How does a small helical protein grip a surface where greasy side chains sit among negative charges? That is the problem posed by this site on an ABM domain-containing protein from Phaeosphaeriaceae, where methionines, alanines and a phenylalanine lie alongside several glutamates. All structures and outcomes here come from a computational model, so they are plausible but untested by experiment.

The target sequence: MAASATPQAAITTSVHVKVIVDPVNTAAFLAALKRAQTVVTALPESVSWELYHKPEAPGEFRYTENWNASLEWIMAAAAENEACQEYFATTEKMLIKPREMEVWTRMDGDGWVVLKE

The starting minibinder: SDLEELIRLMREFIRLFKKAIRIMEEMKRTGDSDRKEELFREFVEIWQEMMILAYMIRKAMRRIAEEAR

In silico complex, binder last:
């Protein structure tokens, strides 16, 4: 398991974050999130980034970040990035509940990855 | 003062950084998946607090630099 991973971490990591903001803060939240998204997706290690919402539940969002990097690298890169720091600092007071974060490793090989054009 | 605030923020950042290291070391040692999940949630909370502090530290440093002009 851990022994099969290399030190340079050819691991594809998926970070899934659920946030619920007071609906009155939606515009401010999305503006802050857009600034962070812009900086994150400019990194070569960022593979894709998507934002989802539920029309029936205003203020509830989920975003997914797919990375060609280890979790440790991702967290360190975010911690040193001012736009990421700003996002956390300014949106903290907008949340109704703590962020829910899940981290997954993509299963590579055996045809599990199918990318359509 | 802005300098006193900066020192206070940096001390808190260091305290959290040390705590984060201890949590990561415990996650490496434990074989209990429930314990690892609990530790990971705590680590993520600390990591988010550290990012907030880092932003506040940046802003304090900029104010000090501007005052020195």

The binder has 69 residues, and every residue named with a higher number is the target's. Its second helix forms the interface. At one end, Phe40, Phe43 and Val44 cover the target's Leu71, Met75, Met101 and Val103. In the middle, Trp47, Gln48, Met51 and Ile52 surround target Phe88, and farther along, Tyr55, Arg58 and Arg62 meet target Glu82. Each variant is made from the best design so far, the baseline, and compared with it.

What happens on changing glutamine 48 to methionine and arginine 58 to asparagine? The variant is predicted to bind worse. Met48 still touches target Phe88 and also reaches Arg99. The short, neutral Asn58 keeps a hydrogen bond to Gln85 but gives up arginine's salt bridge with Glu82 and hydrogen bond to the Glu80 backbone. Those losses are a likely cause, though the substitutions are not separated.

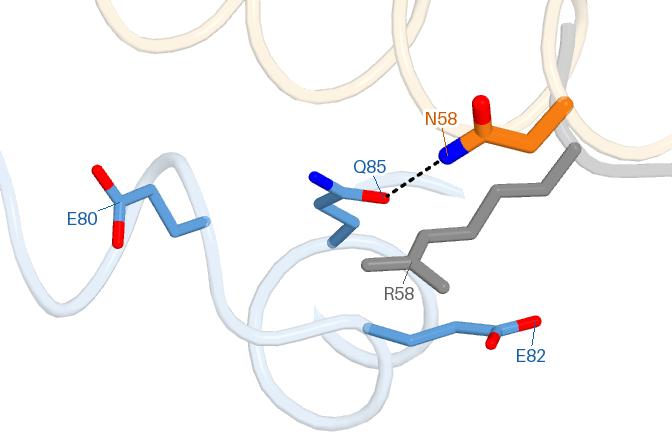
Arginine 58 to asparagine, with the old side chain gray, the new one orange, and target Glu80, Glu82 and Gln85 blue. The close-ups each come from a single predicted structure, whose polar contacts are dashed; the description keeps to bonds found in a majority of the models.

How does isoleucine 52 to asparagine fare? It is far inferior by the score. Ile52 rests against target Phe88, Ala89 and Glu92, and with asparagine there the model finds no reliable placement for the binder. A polar amide probably pays to shed its water beside the nonpolar Phe88 and Ala89.

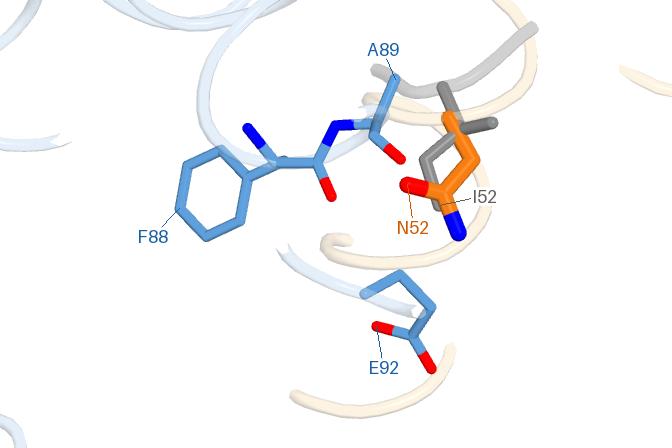
Isoleucine 52 to asparagine, beside target Phe88, Ala89 and Glu92.

What does glutamine 48 to aspartate do? This variant is predicted to bind better and becomes the baseline. Asp48 stays against target Phe88 and adds a salt bridge with Arg99 in a target loop, the probable source of the gain. Elsewhere, binder Phe40 picks up Met101 and Glu45 picks up Pro98, while Trp47 loses its hydrogen bond to the Met75 backbone.

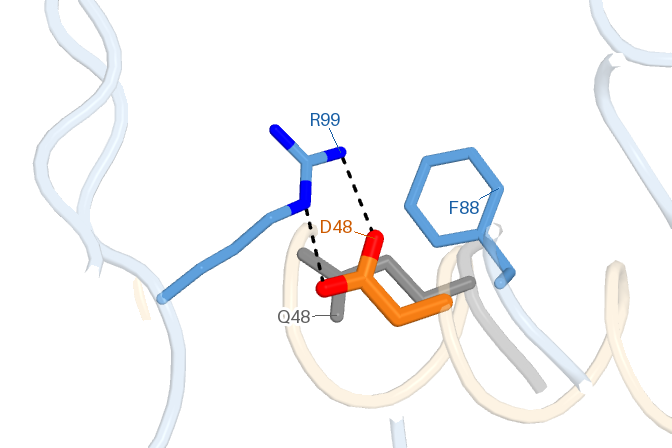
Glutamine 48 to aspartate, with target Phe88 and Arg99.

What follows from tryptophan 47 to tyrosine together with alanine 54 to glutamate? Predicted binding is far worse. In the baseline, Trp47 spans target Met75, Ala78 and Phe88, and Ala54 touches Gln85; the variant has no dependable bound structure. A smaller ring may cover the nonpolar patch poorly, or the nearby target glutamates may repel Glu54.

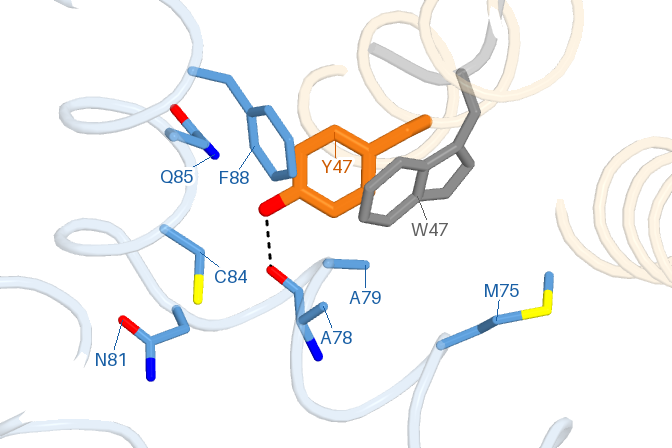
Tryptophan 47 to tyrosine, among target residues including Met75, Ala78 and Phe88.

And aspartate 48 to asparagine with tyrosine 55 to methionine? By the score, this pair is far inferior, and the binder's position becomes uncertain. Asparagine lacks the charge that pairs with target Arg99, while methionine lacks the broad ring that lies across Glu82, Gln85, Glu86 and Ala89. Either loss could be responsible.

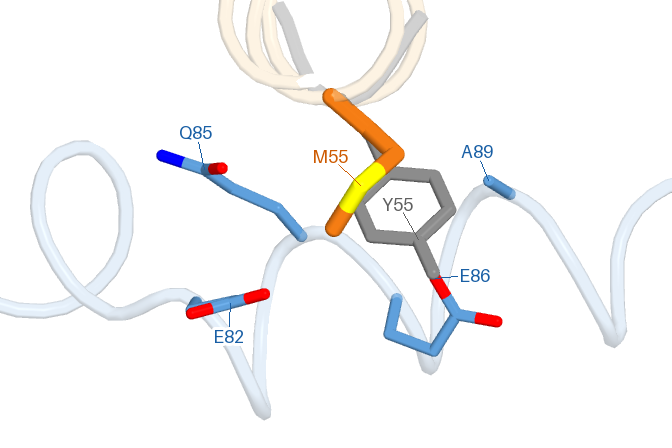
Tyrosine 55 to methionine, with target Glu82, Gln85, Glu86 and Ala89.

How does the design respond to methionine 51 to phenylalanine and arginine 62 to lysine? It is predicted to bind far worse, and no convincing complex emerges. Met51 nestles among target Ala78, Ala79, Cys84, Gln85 and Phe88, where a rigid ring may not fit. Lysine could in principle preserve Arg62's salt bridge with Glu82, so suspicion falls mainly on position 51.

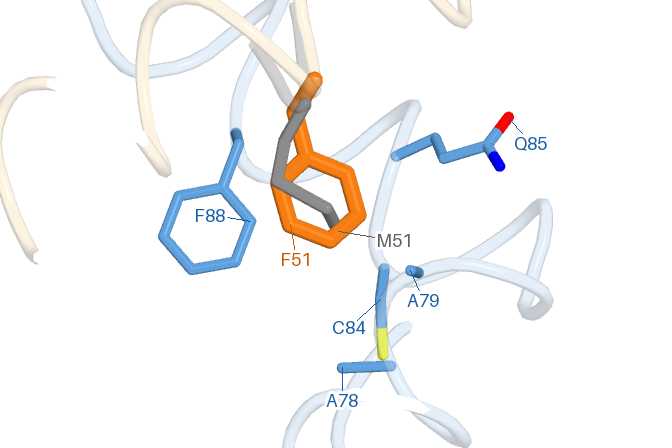
Methionine 51 to phenylalanine, amid target Ala78, Ala79, Cys84, Gln85 and Phe88.

What comes of glutamate 45 to tryptophan with arginine 58 to asparagine? The result is far inferior by the score. Trp45 touches target Pro98, as glutamate does, and finds no new partner for its bulk. Asn58 again holds Gln85 but lets go of Glu80 and Glu82. Both variants carrying it lose ground, which suggests that position 58 needs reach and positive charge.

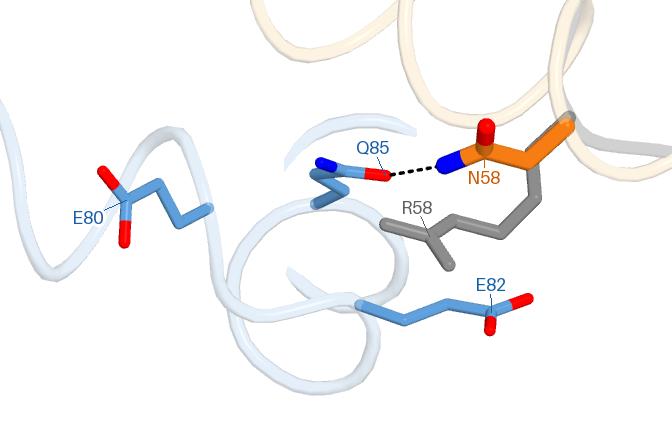
Arginine 58 to asparagine, near target Glu80, Glu82 and Gln85.

What about isoleucine 52 to phenylalanine plus tyrosine 55 to histidine? Binding is predicted to be far worse, with no trustworthy docking arrangement. The original residues share target Ala89 and together cover its helix from Glu82 to Glu92. Phenylalanine may crowd that helix, and histidine may cover too little of it.

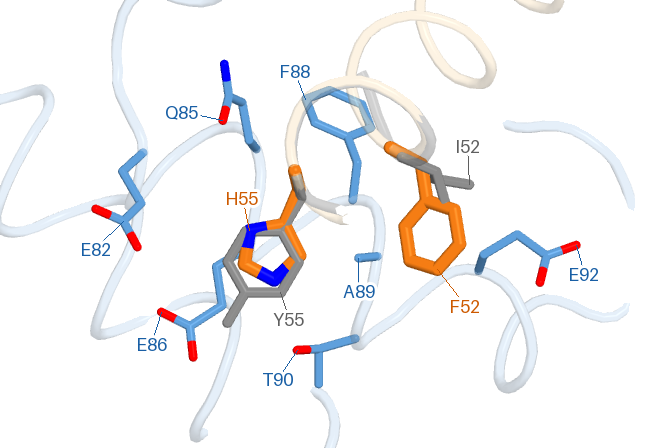
Isoleucine 52 to phenylalanine and tyrosine 55 to histidine, overlaid on the baseline's pose, with target residues including Glu82, Phe88 and Ala89.

What is the effect of isoleucine 7 to arginine and glutamate 45 to glutamine? The variant is superior by the score, and both substitutions carry forward. Position 7, in the first helix, has no lasting contact with the target before or after, and Gln45 simply keeps the contact with Pro98. The contacts do not explain the gain, although a more positive binder may suit this acidic site.

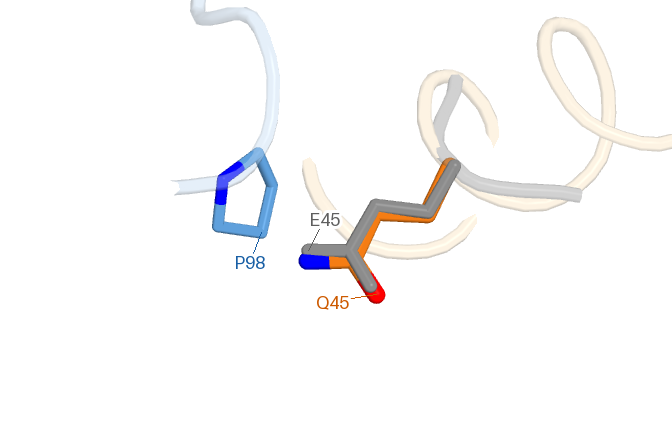
Glutamate 45 to glutamine, next to target Pro98.

How do phenylalanine 40 to arginine and arginine 62 to tyrosine perform? This design is predicted to bind far worse. Phe40 lies on Met101 and Val103 of a target strand, whereas Arg40 finds no stable partner. Tyr62 only grazes Glu82, with no salt bridge, and binder Tyr55 loses Glu82 too. Both ends of the interface appear to loosen.

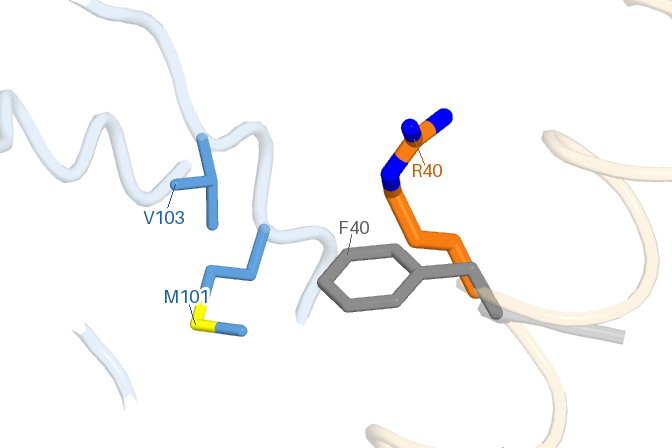
Phenylalanine 40 to arginine, with target Met101 and Val103.

Where does methionine 51 to glutamate with arginine 62 to histidine lead? It leads to a variant that is far inferior by the score and cannot be placed with confidence. Glutamate would bring a charge into Met51's largely nonpolar niche by target Ala78, Ala79 and Phe88. Histidine, shorter and mostly neutral, is unlikely to replace the salt bridge with Glu82.

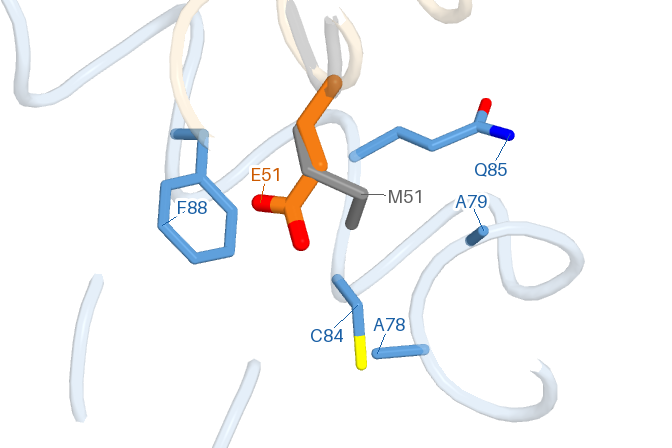
Methionine 51 to glutamate, overlaid on the baseline's pose, with target Ala78, Ala79, Cys84, Gln85 and Phe88.

What does methionine 51 to tyrosine do alone? Predicted binding is far worse, and the model settles on no clear complex. Here position 51 alone is responsible. Taken with the phenylalanine and glutamate variants, this suggests that the space between target Ala79 and Phe88 suits a slender, flexible, nonpolar chain.

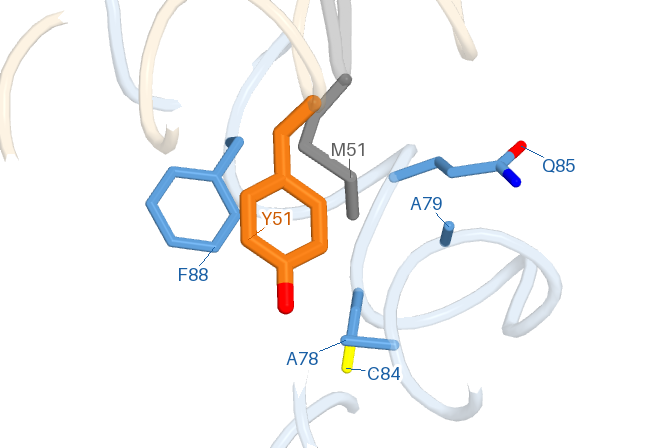
Methionine 51 to tyrosine, among target Ala78, Ala79, Cys84, Gln85 and Phe88.

What if the substitutions are isoleucine 52 to alanine and alanine 54 to lysine? The variant is predicted to bind better and takes over as the baseline. Ala52 keeps target Phe88 and Ala89 but no longer reaches Glu92, and Lys54 touches Gln85 as alanine does. Binder Met51 loses Ala78, Cys84 and Gln85, so a better design need not touch more. A small nonpolar residue at 52 may ease the fit, or lysine may complement the acidic surroundings.

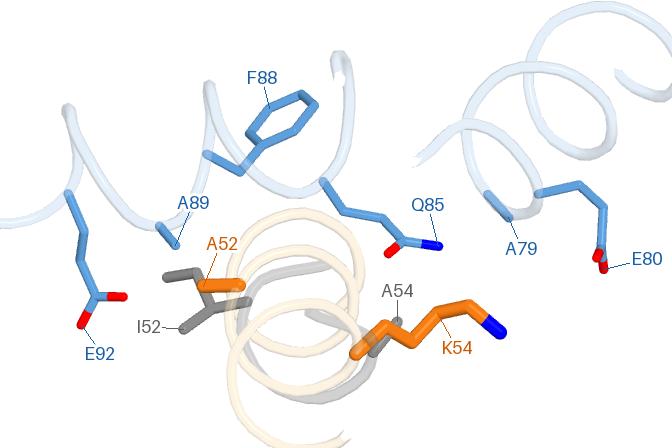
Isoleucine 52 to alanine and alanine 54 to lysine, with target residues including Glu80, Gln85, Phe88 and Ala89.

How does isoleucine 14 to aspartate with glutamate 49 to arginine turn out? It is superior by the score, and both join the baseline. Neither residue at position 14, in the first helix, engages the target steadily. Nor does Glu49, but Arg49 reaches target Glu92 and forms a salt bridge. That pairing is the likeliest explanation, though Asp14 may contribute.

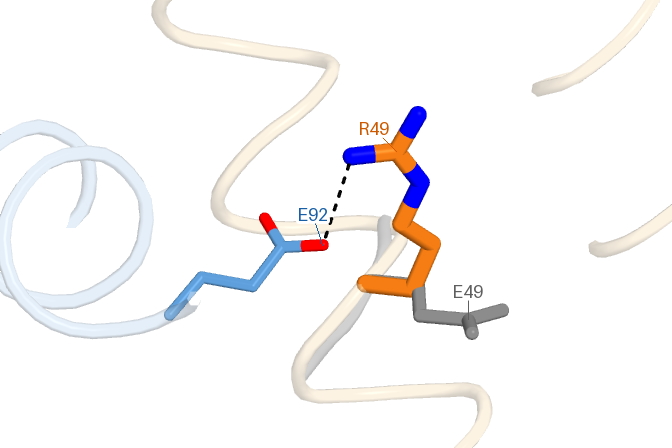
Glutamate 49 to arginine, beside target Glu92.

What results from aspartate 34 to alanine and arginine 58 to lysine? The variant is about level by the score, so the baseline stays. Position 34 makes no regular target contact in either form. Lys58 reproduces the salt bridge with Glu82 and hydrogen bond to Gln85 that arginine makes in this baseline, while binder Arg49 loses its close packing against Glu92.

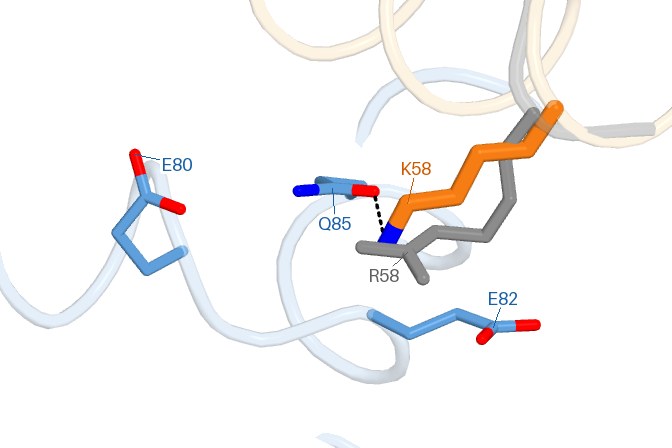
Arginine 58 to lysine, with target Glu80, Glu82 and Gln85.

And arginine 58 to lysine by itself? Predicted binding is essentially unchanged, and arginine is retained. Lysine again keeps the links to target Glu82 and Gln85. Set beside the asparagine variants, this implies that a long, positive side chain matters more than which one it is.

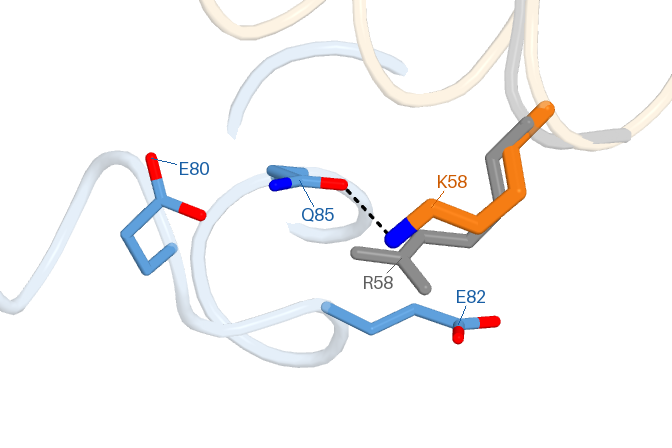
Arginine 58 to lysine, near target Glu80, Glu82 and Gln85.

What happens with arginine 49 to tyrosine and methionine 51 to tyrosine? The variant is predicted to bind far worse, and its binding mode is unresolved. Tyr49 cannot form arginine's salt bridge with target Glu92, and Tyr51 replaces the methionine lying against Ala79 and Phe88. Given its earlier effect alone, Tyr51 may be enough to explain the drop.

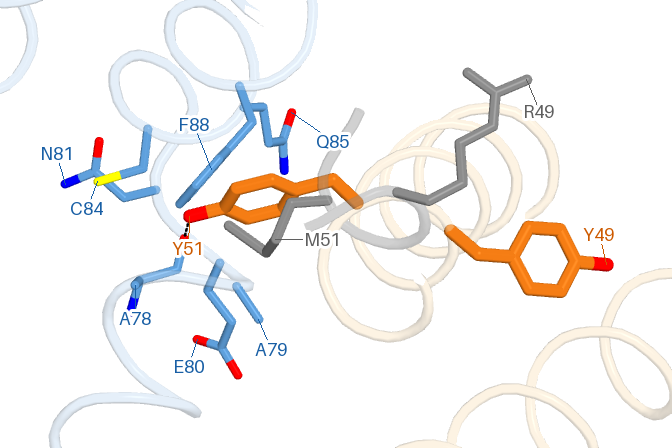
Arginine 49 to tyrosine and methionine 51 to tyrosine, with target residues including Ala79, Cys84 and Phe88.

How does lysine 54 to leucine compare? It is neither superior nor inferior by the score to any clear degree, and lysine stays. In this baseline, Lys54 forms a salt bridge with target Glu80 as well as touching Gln85; leucine keeps only Gln85. The bridge may be worth little, or leucine's nonpolar contact may make up for it.

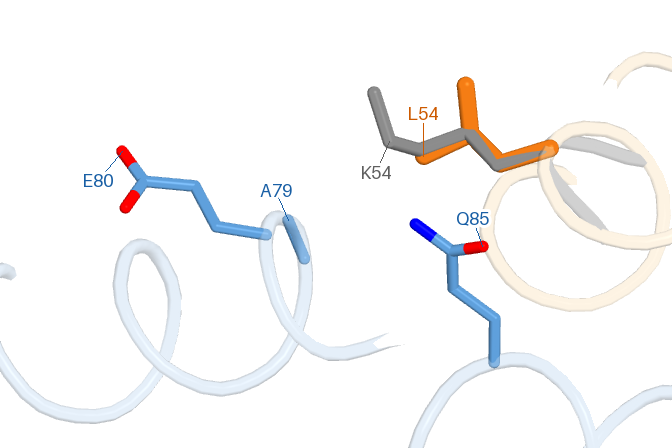
Lysine 54 to leucine, with target Ala79, Glu80 and Gln85.

The best design overall carries Arg7, Asp14, Gln45, Asp48, Arg49, Ala52 and Lys54. It is predicted to bind far better than the starting design, through a confidently modelled interface.

Its sequence: SDLEELRRLMREFDRLFKKAIRIMEEMKRTGDSDRKEELFREFVQIWDRMMALKYMIRKAMRRIAEEAR

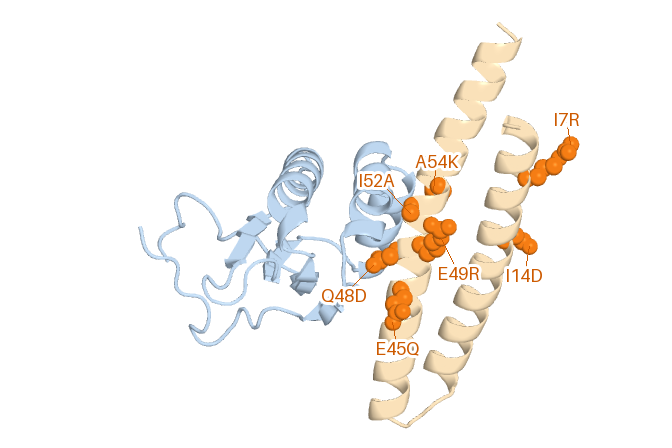
The whole final complex, with the target pale blue, the binder pale orange, and side chains that differ from the start as orange spheres.

The predictions favor a helix with a nonpolar stripe bordered by charges that complement the target. Binder Phe40, Phe43, Val44 and Trp47 cover the target's Met75, Phe88, Met101 and Val103, while Tyr55 lies along the helix from Glu82 to Ala89. Near target Phe88, the preference is for flexible methionine at 51 and a nonpolar residue at 52, which can be as small as alanine.

Around that stripe, the favored charges are aspartate at 48 for target Arg99, arginine at 49 for Glu92, and long positive side chains at 58 and 62 for Glu82. Position 58 accepts arginine or lysine, and position 54 accepts lysine or leucine. The clearest things to avoid are tyrosine at 51 and asparagine at 52. Paired substitutions also caution against phenylalanine at either position, charge at 40 or 51, glutamate at 54, smaller replacements for Trp47 or Tyr55, and removing the positive charges that face Glu82.